# Reading a nanobody interface on a bacterial MORN repeat protein

A tryptophan on a loop near the start of the target chain offers a binder a broad aromatic face, in a site that also holds isoleucines, tyrosines and acidic side chains. The target is a bacterial MORN repeat-containing protein, possibly one domain of it, and the binder is a nanobody. Every structure and outcome here is a model's prediction rather than an experimental result.

Target sequence: MDWLWTWSGTYFGYREGDNLWTYDGRHVGRFTGTDVFACDGAYLGELIGDNRLITDRAKLGWRQDGFTPFETRIVYACCADYIGYEMDAGYEDFPAPKALTAKHNRERAARRYRTREQADAAVF

Starting nanobody: EVKLVESGGGLVQPGGSLRLSCAASGSYSRFLRMGWYRQTPGKQRDLVADITAFHKTNYGDSVKGRFTISRDNTKNTVYLQMNSLKPEDTAVYYCYGQLNIETTYWGQGTQVTVSS

Co-folded model of the target and the binder:
């Protein structure tokens, strides 16, 4: 079990095996390597360092097969927030646990089209 | 347990080139920053170059234009291409990797000697 924070330093929850859990016991993602995908298969973000989650805006349209979340768990009262790291161009903060909803994920996926086109043009 | 293993040091003539590599073993997370310091006997370590997980580079003034740092995040490996080497580049080169704000790992050092 590995405790996780967002790039801005908000306490998120933890990783257990390949599963991402919020601090309030919701199963909200699965890891493929360091990338994290939501239960509907949408890319959420990725792990950098030992414990910080960030979102690469160029990947917002990435998808994998979805999954059925496990049942909600007992709440862990683990951790305080950390200091935030400096944000880099082309990235944005990982969603806070309270923001993770089906609506939020659809809105992020809709942005992928514009962000992907802008990021591709800037790289080349 | 994270260990950094340097390779690629050695003896080279002035004007020559070397490529240093540093691979992290036992780590599955990308480092926030990886890079190189160098130290000559009796002196403090000086920054040579580093590179963030986002591929942003930073170079010491004495190596700008001659050295190029890069990284492969999937292998957790940093590379230093050293061109136009000068005798004053002679030093022990130490790799480092910053895992988080509080935790930095260091390699054992590799000797680079630039001599006729």
């Amino acid at each position: 079990m590995d405790w996780l924070w967002t790039w801005s330093g908000t306490y998120f929850g933890y990783r257990e095996g390949d599963n991402l859990w919020t601090y309030d016991g919701r199963h909200v993602g699965r890891f493929t390597g360091t990338d994290v995908f939501a239960c509907d298969g949408a890319y959420l973000g990725e792990l950098i360092g030992d414990n910080r989650l960030i979102t690469d805006r160029a990947k917002l349209g990435w998808r994998q097969d979805g999954f059925t979340p496990f049942e909600t768990r007992i709440v862990y009262a683990c951790c305080a927030d950390y200091i935030g790291y400096e944000m880099d161009a082309g990235y944005e903060d990982f969603p806070a646990p309270k923001a993770l909803t089906a609506k939020h994920n659809r809105e992020r996926a809709a942005r992928r089209y514009r962000t992907r086109e802008q990021a591709d043009a800037a790289v080349f | 347990e994270v260990k950094l293993v340097e390779s690629g040091g050695g003896l080279v003539q002035p004007g020559g080139s070397l490529r240093l590599s540093c691979a992290a073993s036992g780590s599955y997370s990308r480092f926030l920053r990886m890079g190189w310091y160098r130290q000559t006997p009796g002196k403090q370590r000086d920054l040579v170059a580093d590179i963030t997980a986002f591929h942003k580079t930073n170079y010491g003034d004495s190596v700008k234009g001659r050295f190029t740092i890069s990284r492969d995040n999937t292998k957790n490996t940093v590379y230093l291409q050293m061109n136009s080497l000068k005798p004053e580049d002679t030093a022990v080169y130490y790799c480092y990797g910053q895992l988080n704000i509080e935790t930095t790992y260091w390699g054992q050092g590799t000797q680079v000697t630039v001599s006729s």

Numbering runs sequentially along each chain, without an antibody scheme. The nanobody meets the target through its three loops, CDR1, CDR2 and CDR3. Each variant is compared with the working design, the best so far, which is initially the starting nanobody. Mutations are always in the binder.

## Tyrosine in place of Leu99, serine in place of Asn100, glutamate in place of Ile101

In CDR3, Leu99 rests on the target's Gly49 and Asp50, Asn100 hydrogen-bonds to Asp50, and Ile101 lies against Tyr85. What does a more polar loop do?

Predicted binding is essentially unchanged, so the starting design stays. Tyr99 adds a backbone hydrogen bond to the target's Asp50, and Glu101 forms a salt bridge with Arg52. New polar contacts may only repay the cost of shedding water.

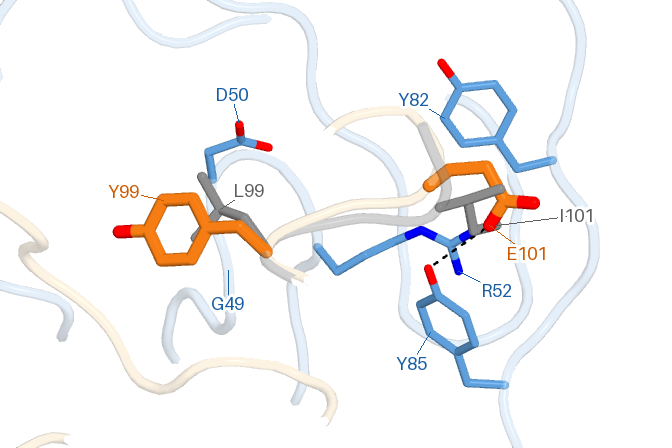
Glutamate in place of Ile101 and tyrosine in place of Leu99 near the target's Asp50, Arg52 and Tyr85, with the old binder overlaid on the new pose (old side chains gray, new orange, target blue). These views use one predicted model apiece and draw its polar contacts as dashes; only those that persist from model to model count as bonds in the text.

## Leucine in place of Phe54, serine in place of Asn100, glutamate in place of Ile101

Phe54 in CDR2 sits among the target's Trp7, Ile48, Ile54, Asp88 and Tyr91. What happens when it shrinks, alongside two of the same CDR3 mutations?

The calculation favors this variant, which becomes the working design. Leu54 trades the target's Ile48 for Met87. Glu101 pairs with Arg52 and hydrogen-bonds to Asn51 and Tyr85, while Ser100 only grazes the surface. Leucine may fit the hydrophobic patch more comfortably, though its contribution is not isolated.

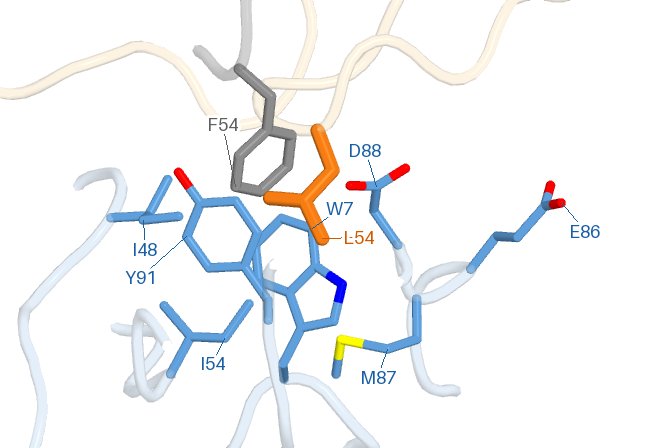
Leucine in place of Phe54, among the target's Trp7, Ile54, Met87 and Tyr91.

## Tyrosine in place of Leu99

Leu99 now touches the target's Asp50 and shares a backbone hydrogen bond with it. How does tyrosine fare alone?

Predicted binding is reduced. The ring reaches the target's Gly49, but the backbone bond disappears and two CDR1 contacts go with it. In this setting the larger side chain may nudge both loops out of position.

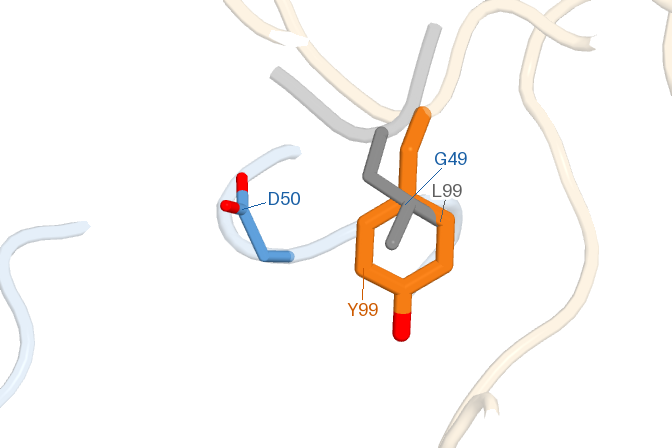
Tyrosine in place of Leu99, beside the target's Gly49 and Asp50.

## Tryptophan in place of Arg30, alanine in place of Leu32, methionine in place of Leu99

In CDR1, Arg30 pairs with the target's Glu46 and binds Gly49 backbone to backbone, while Leu32 covers Trp7, Ile48, Gly49, Arg52 and Tyr85. Leu99 holds Asp50. Can these roles be reassigned?

The variant is strongly disfavored, and no reliable pose emerges. Losing a salt bridge and much hydrophobic contact together is a plausible cause.

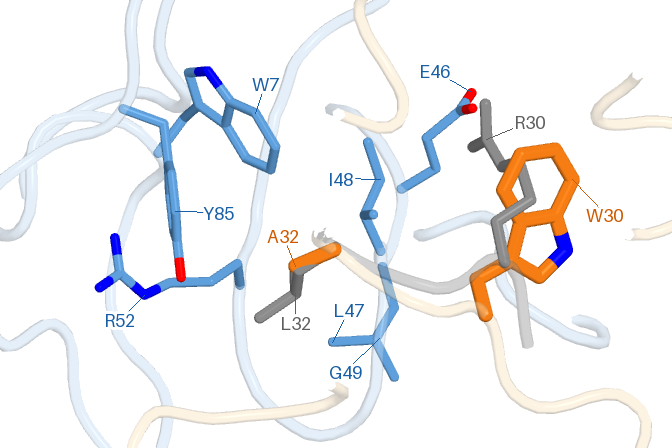
Tryptophan in place of Arg30 and alanine in place of Leu32, overlaid on the earlier pose near the target's Trp7, Glu46 and Ile48.

## Lysine in place of Arg30, asparagine in place of Lys56, histidine in place of Glu101

These residues form salt bridges with the target's Glu46, Asp88 and Arg52, respectively. Are other polar side chains equivalent?

Predicted binding falls sharply. Lys30 keeps its bridge but leaves the target's Ile48 and comes near the like-charged Lys59. Asn56 and His101 form no bridges. Poorer charge matching probably contributes, with no single mutation clearly responsible.

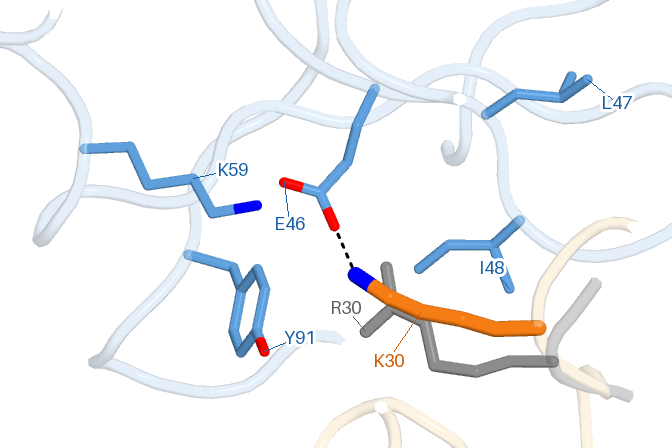
Lysine in place of Arg30, near the target's Glu46, Ile48 and Lys59.

## Glutamine in place of Arg33

Arg33 only brushes the target's Tyr85. Does so marginal a position matter?

The mutation is predicted to improve binding and joins the working design. Gln33 is just as peripheral, and the binder's Leu32 loses contact with the target's Trp7, so the contacts do not explain the gain. Removing a positive charge with no partner on the target is one possibility.

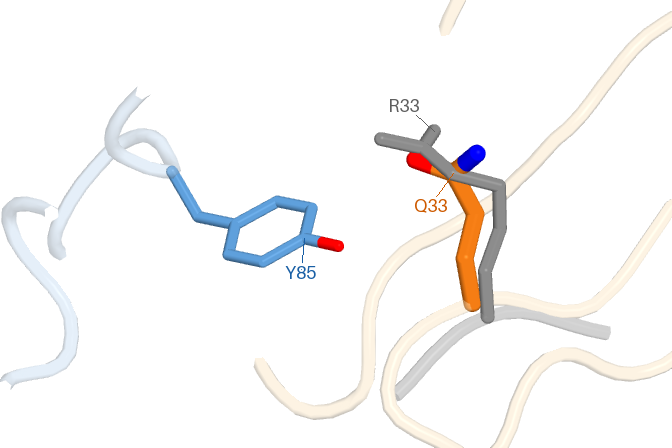
Glutamine in place of Arg33, near the target's Tyr85.

## Valine in place of Leu32, tyrosine in place of Leu99, asparagine in place of Thr103

Leu32 lies against the target's Ile48, Gly49, Arg52 and Tyr85. Leu99 holds Asp50, which Thr103 scarcely reaches. What comes of changing all three?

Predicted binding is improved, and all three are carried forward. Val32 contacts the target's Trp7, Ile48 and Tyr85. Tyr99 keeps the backbone bond to Asp50, which also gains hydrogen bonds from the binder's Asn103 and Tyr28. The smaller valine may make room for tyrosine, but the credit belongs to the set.

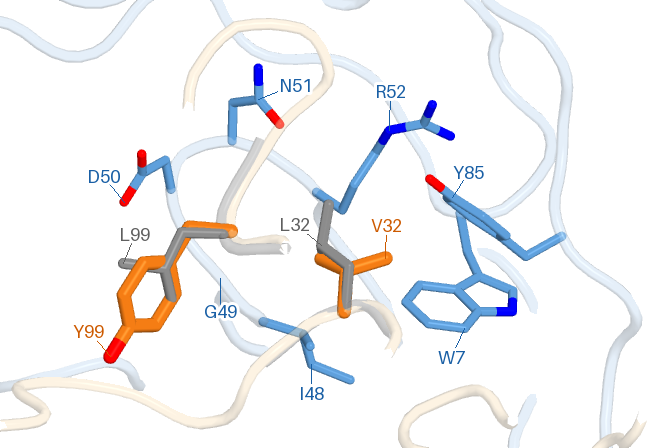
Valine in place of Leu32 and tyrosine in place of Leu99, near the target's Trp7, Ile48, Asp50 and Tyr85.

## Arginine in place of Lys56

Lys56 touches the target's Glu86 and forms a salt bridge with Asp88. Will another positive residue serve?

The calculation disfavors it. Arg56 pairs with the target's Glu86 instead, Val32 leaves Ile48, and Tyr28 swings from Asp50 toward Arg15, Gly33 and Thr34. The longer side chain seems to shift the binder's seating, with effects reaching CDR1.

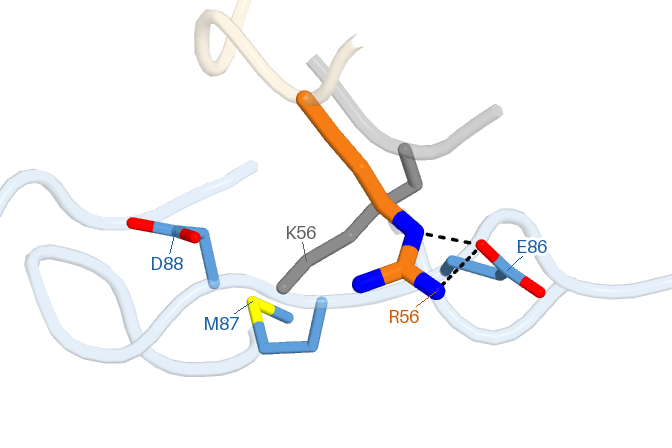
Arginine in place of Lys56, beside the target's Glu86 and Asp88.

## Arginine in place of Tyr28, isoleucine in place of Lys56, isoleucine in place of Glu102

Tyr28 hydrogen-bonds to the target's Asp50, Lys56 pairs with Asp88, and Glu102 grazes Tyr82. How does this redistribution of charge fare?

It is predicted to impair binding. Arg28 gains a salt bridge to the target's Asp50, but Ile56 touches only Glu86, and Ile102 finds no lasting partner. A hydrophobic residue left without a contact may be part of the cost.

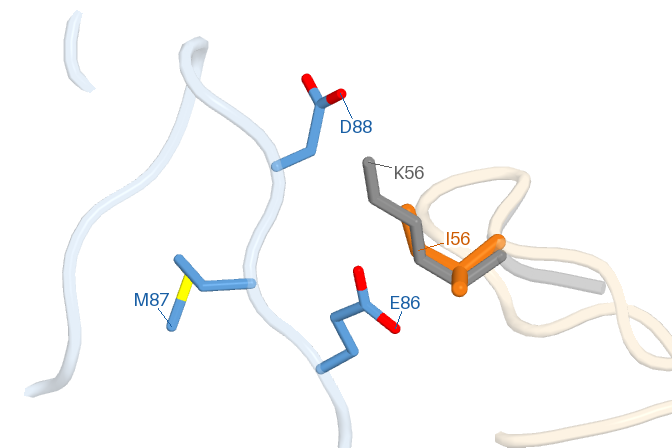
Isoleucine in place of Lys56, beside the target's Glu86 and Asp88.

## Arginine in place of Gln33

Gln33 makes only glancing contact with the target's Tyr85. With its neighbor now valine, what does restoring arginine do?

Predicted binding is reduced. Arg33 stays peripheral, and Tyr28 loses its bond to the target's Asp50. The mechanism remains unclear, but glutamine is now preferred in two backgrounds.

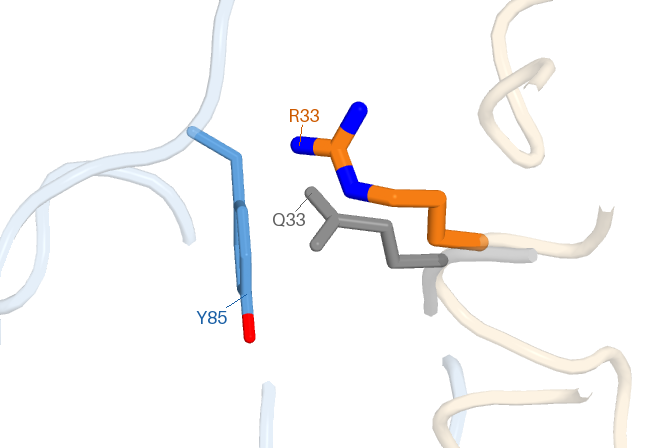
Arginine in place of Gln33, near the target's Tyr85.

## Proline in place of Phe31, isoleucine in place of Lys56, threonine in place of Asn103

Phe31 skims the target's Ile48, Lys56 pairs with Asp88, and Asn103 hydrogen-bonds to Asp50. How much rests on them?

The calculation has no clear preference, and the working design stays. The bridge to the target's Asp88 goes, as do the bonds from positions 28 and 103 to Asp50, while Ser29 settles against Gly49. Those polar contacts appear dispensable, unless the new packing compensates.

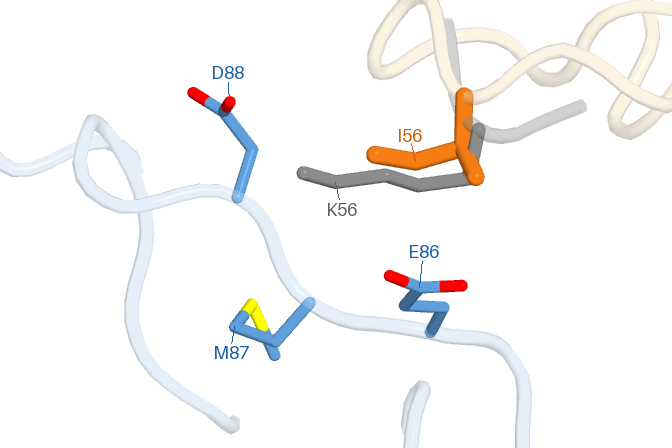
Isoleucine in place of Lys56, near the target's Glu86, Met87 and Asp88.

## Proline in place of Phe31

Phe31 hardly meets the target's Ile48. What does proline, which restricts the backbone, do alone?

Predicted binding is about the same, so it is not adopted. Pro31 remains marginal, Ser29 again meets the target's Gly49, and Tyr28 and Tyr99 lose some contact with Asp50. The phenyl ring apparently contributes little.

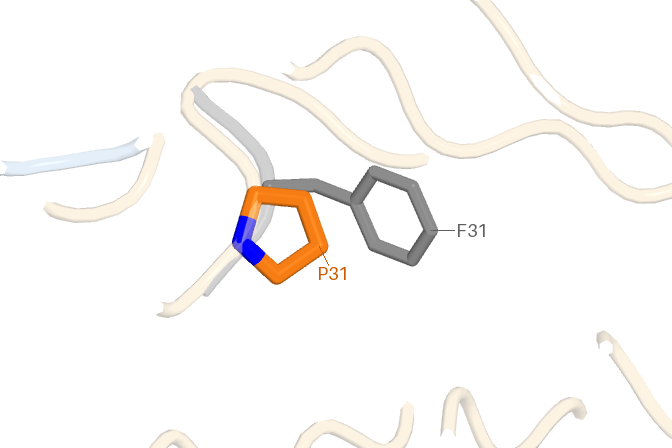
Proline in place of Phe31, with no target residue close enough to draw.

## Histidine in place of Ser100

Ser100 rests against the target's Asp50. What would a ring do here?

This single mutation is predicted to impair binding severely. His100 touches both Asp50 and Asn51 of the target, yet gains no hydrogen bond. It probably crowds this loop or buries polar atoms without partners.

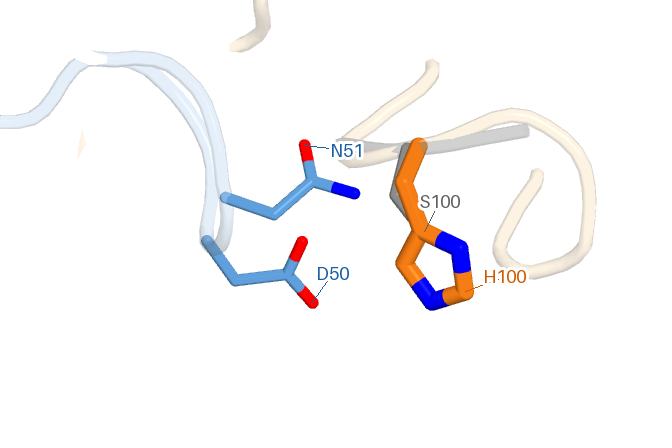
Histidine in place of Ser100, against the target's Asp50 and Asn51.

## Glycine in place of Lys56, aspartate in place of Ser100, serine in place of Glu101

Lys56 pairs with the target's Asp88, Ser100 touches Asp50, and Glu101 pairs with Arg52 while lying on Tyr82. Can the acid move one position along as the lysine goes?

The calculation strongly disfavors the variant and cannot place it with confidence. Two salt bridges are presumably lost, and Asp100 would face the target's negative Asp50.

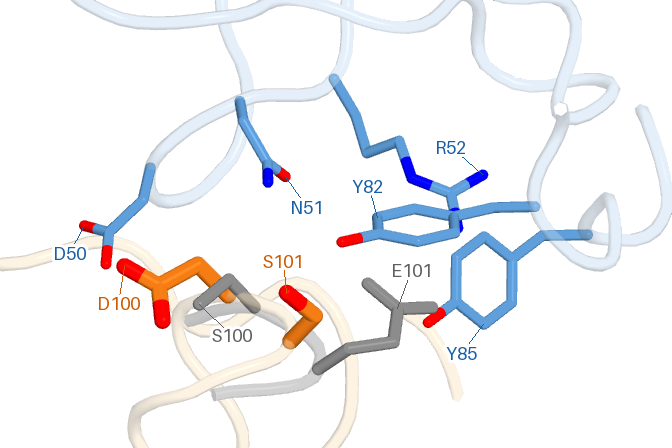
Serine in place of Glu101 and aspartate in place of Ser100, overlaid on the earlier pose near the target's Asp50 and Arg52.

## Arginine in place of Tyr28, tyrosine in place of Val32, glycine in place of His55

Tyr28 bonds to the target's Asp50, Val32 sits on Trp7, Ile48 and Tyr85, and His55 has no regular partner. What follows from this exchange of sizes?

Predicted binding is greatly reduced. Tyr32 reaches further, hydrogen-bonding to the target's Asn51, but Arg28 only grazes Thr34 and Lys56 switches from Asp88 to Glu86. The ring may wedge the binder out of position, or glycine may loosen CDR2.

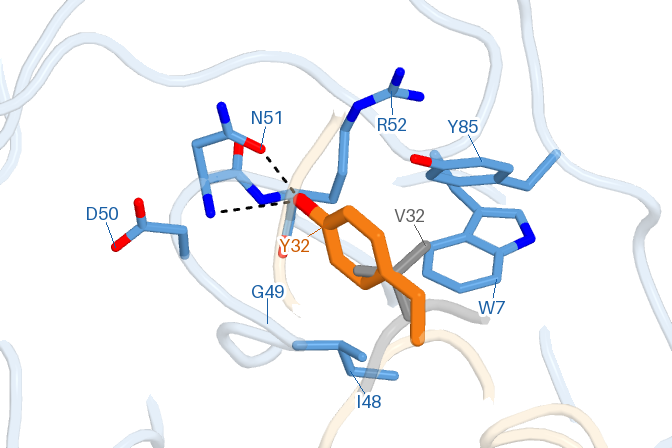
Tyrosine in place of Val32, among the target's Trp7, Ile48, Asn51 and Tyr85.

## Arginine in place of Tyr28, proline in place of Phe31, isoleucine in place of Lys56

The original residues respectively bond to the target's Asp50, skim Ile48 and pair with Asp88. How do these familiar mutations behave together?

Predicted binding is effectively unchanged, and none is kept. Arg28 just reaches the target's Thr34, Ile56 touches Glu86, and Ser29 meets Gly49. Their tolerance here casts suspicion on Ile102, Tyr32 and Gly55 in the earlier Arg28 variants, without proving it.

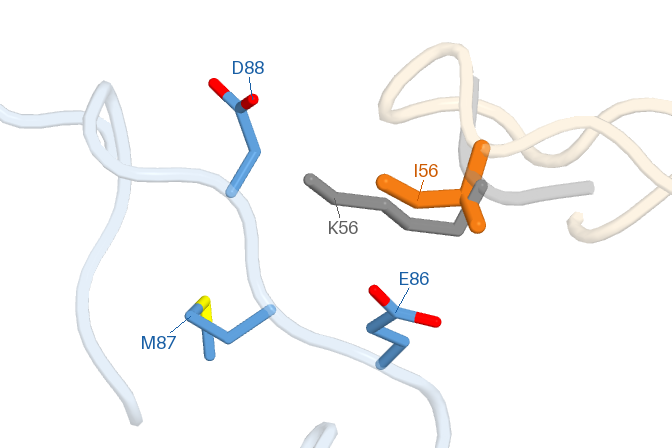
Isoleucine in place of Lys56, next to the target's Glu86 and Asp88.

## Isoleucine in place of Phe31, threonine in place of Leu54, aspartate in place of Glu101

Phe31 lies at the edge of the target's Ile48, Leu54 fills the patch around Trp7, and Glu101 reaches Arg52. What do smaller side chains offer?

The variant is heavily disfavored, with no dependable pose. Threonine may underfill the hydrophobic patch, and aspartate may be too short for the salt bridge.

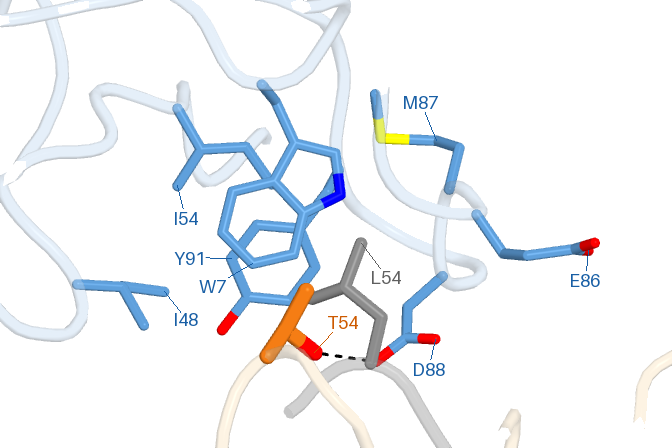
Threonine in place of Leu54, near the target's Trp7, Ile54, Met87 and Tyr91.

## Leucine in place of Val32, methionine in place of Ala53, tyrosine in place of Ser100

Val32 and Ala53 both touch the target's Ile48, and Ser100 touches Asp50. What do larger side chains offer?

Predicted binding drops steeply, and the pose is uncertain. Crowding is the likely reason. Leu32 was accommodated earlier, and histidine at 100 was not, which points toward Tyr100 or Met53.

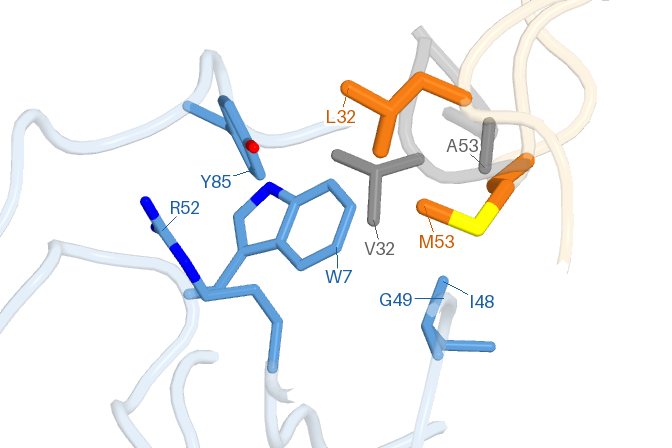
Leucine in place of Val32 and methionine in place of Ala53, overlaid on the earlier pose near the target's Trp7 and Ile48.

## What this target wants from a binder

The best design overall carries Val32, Gln33, Leu54, Tyr99, Ser100, Glu101 and Asn103. Its interface is modelled with confidence, and its predicted binding is far better than the starting nanobody's.

Final nanobody: EVKLVESGGGLVQPGGSLRLSCAASGSYSRFVQMGWYRQTPGKQRDLVADITALHKTNYGDSVKGRFTISRDNTKNTVYLQMNSLKPEDTAVYYCYGQYSEENTYWGQGTQVTVSS

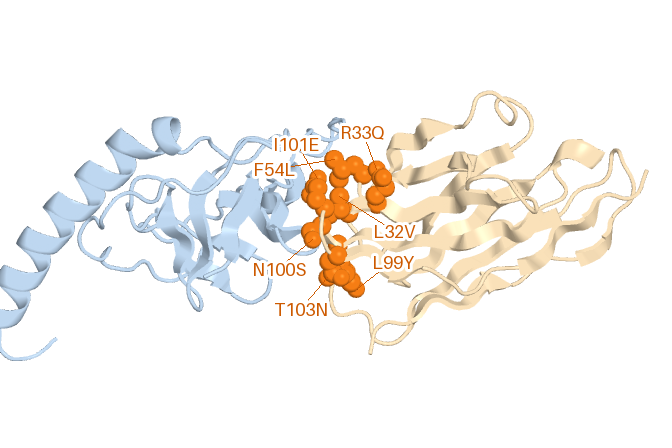
The whole final complex, with the target pale blue, the binder pale orange and side chains that differ from the start as orange spheres.

The predictions favor modest hydrophobic side chains against the target's Trp7 and Ile48 region: valine at binder position 32, alanine at 53 and leucine at 54. Around these, the favored design pairs Arg30 with the target's Glu46 and Glu101 with Arg52. Every variant that replaces either is strongly disfavored, though always with other mutations present. Lys56 pairs with the target's Asp88, but isoleucine can be tolerated there, whereas arginine is disfavored.

The target's Gly49 and Asp50 take backbone hydrogen bonds from the binder's Ser29, Arg30 and Tyr99, with that tyrosine favored only in combination. Beside them, the calculation prefers a small, uncharged residue at binder position 100, and it favors glutamine over arginine at 33. Positions 28, 31 and 103 appear more forgiving. The predictions argue against bulk at 100, against disturbing several salt bridges at once, and against adding contacts at the expense of fit.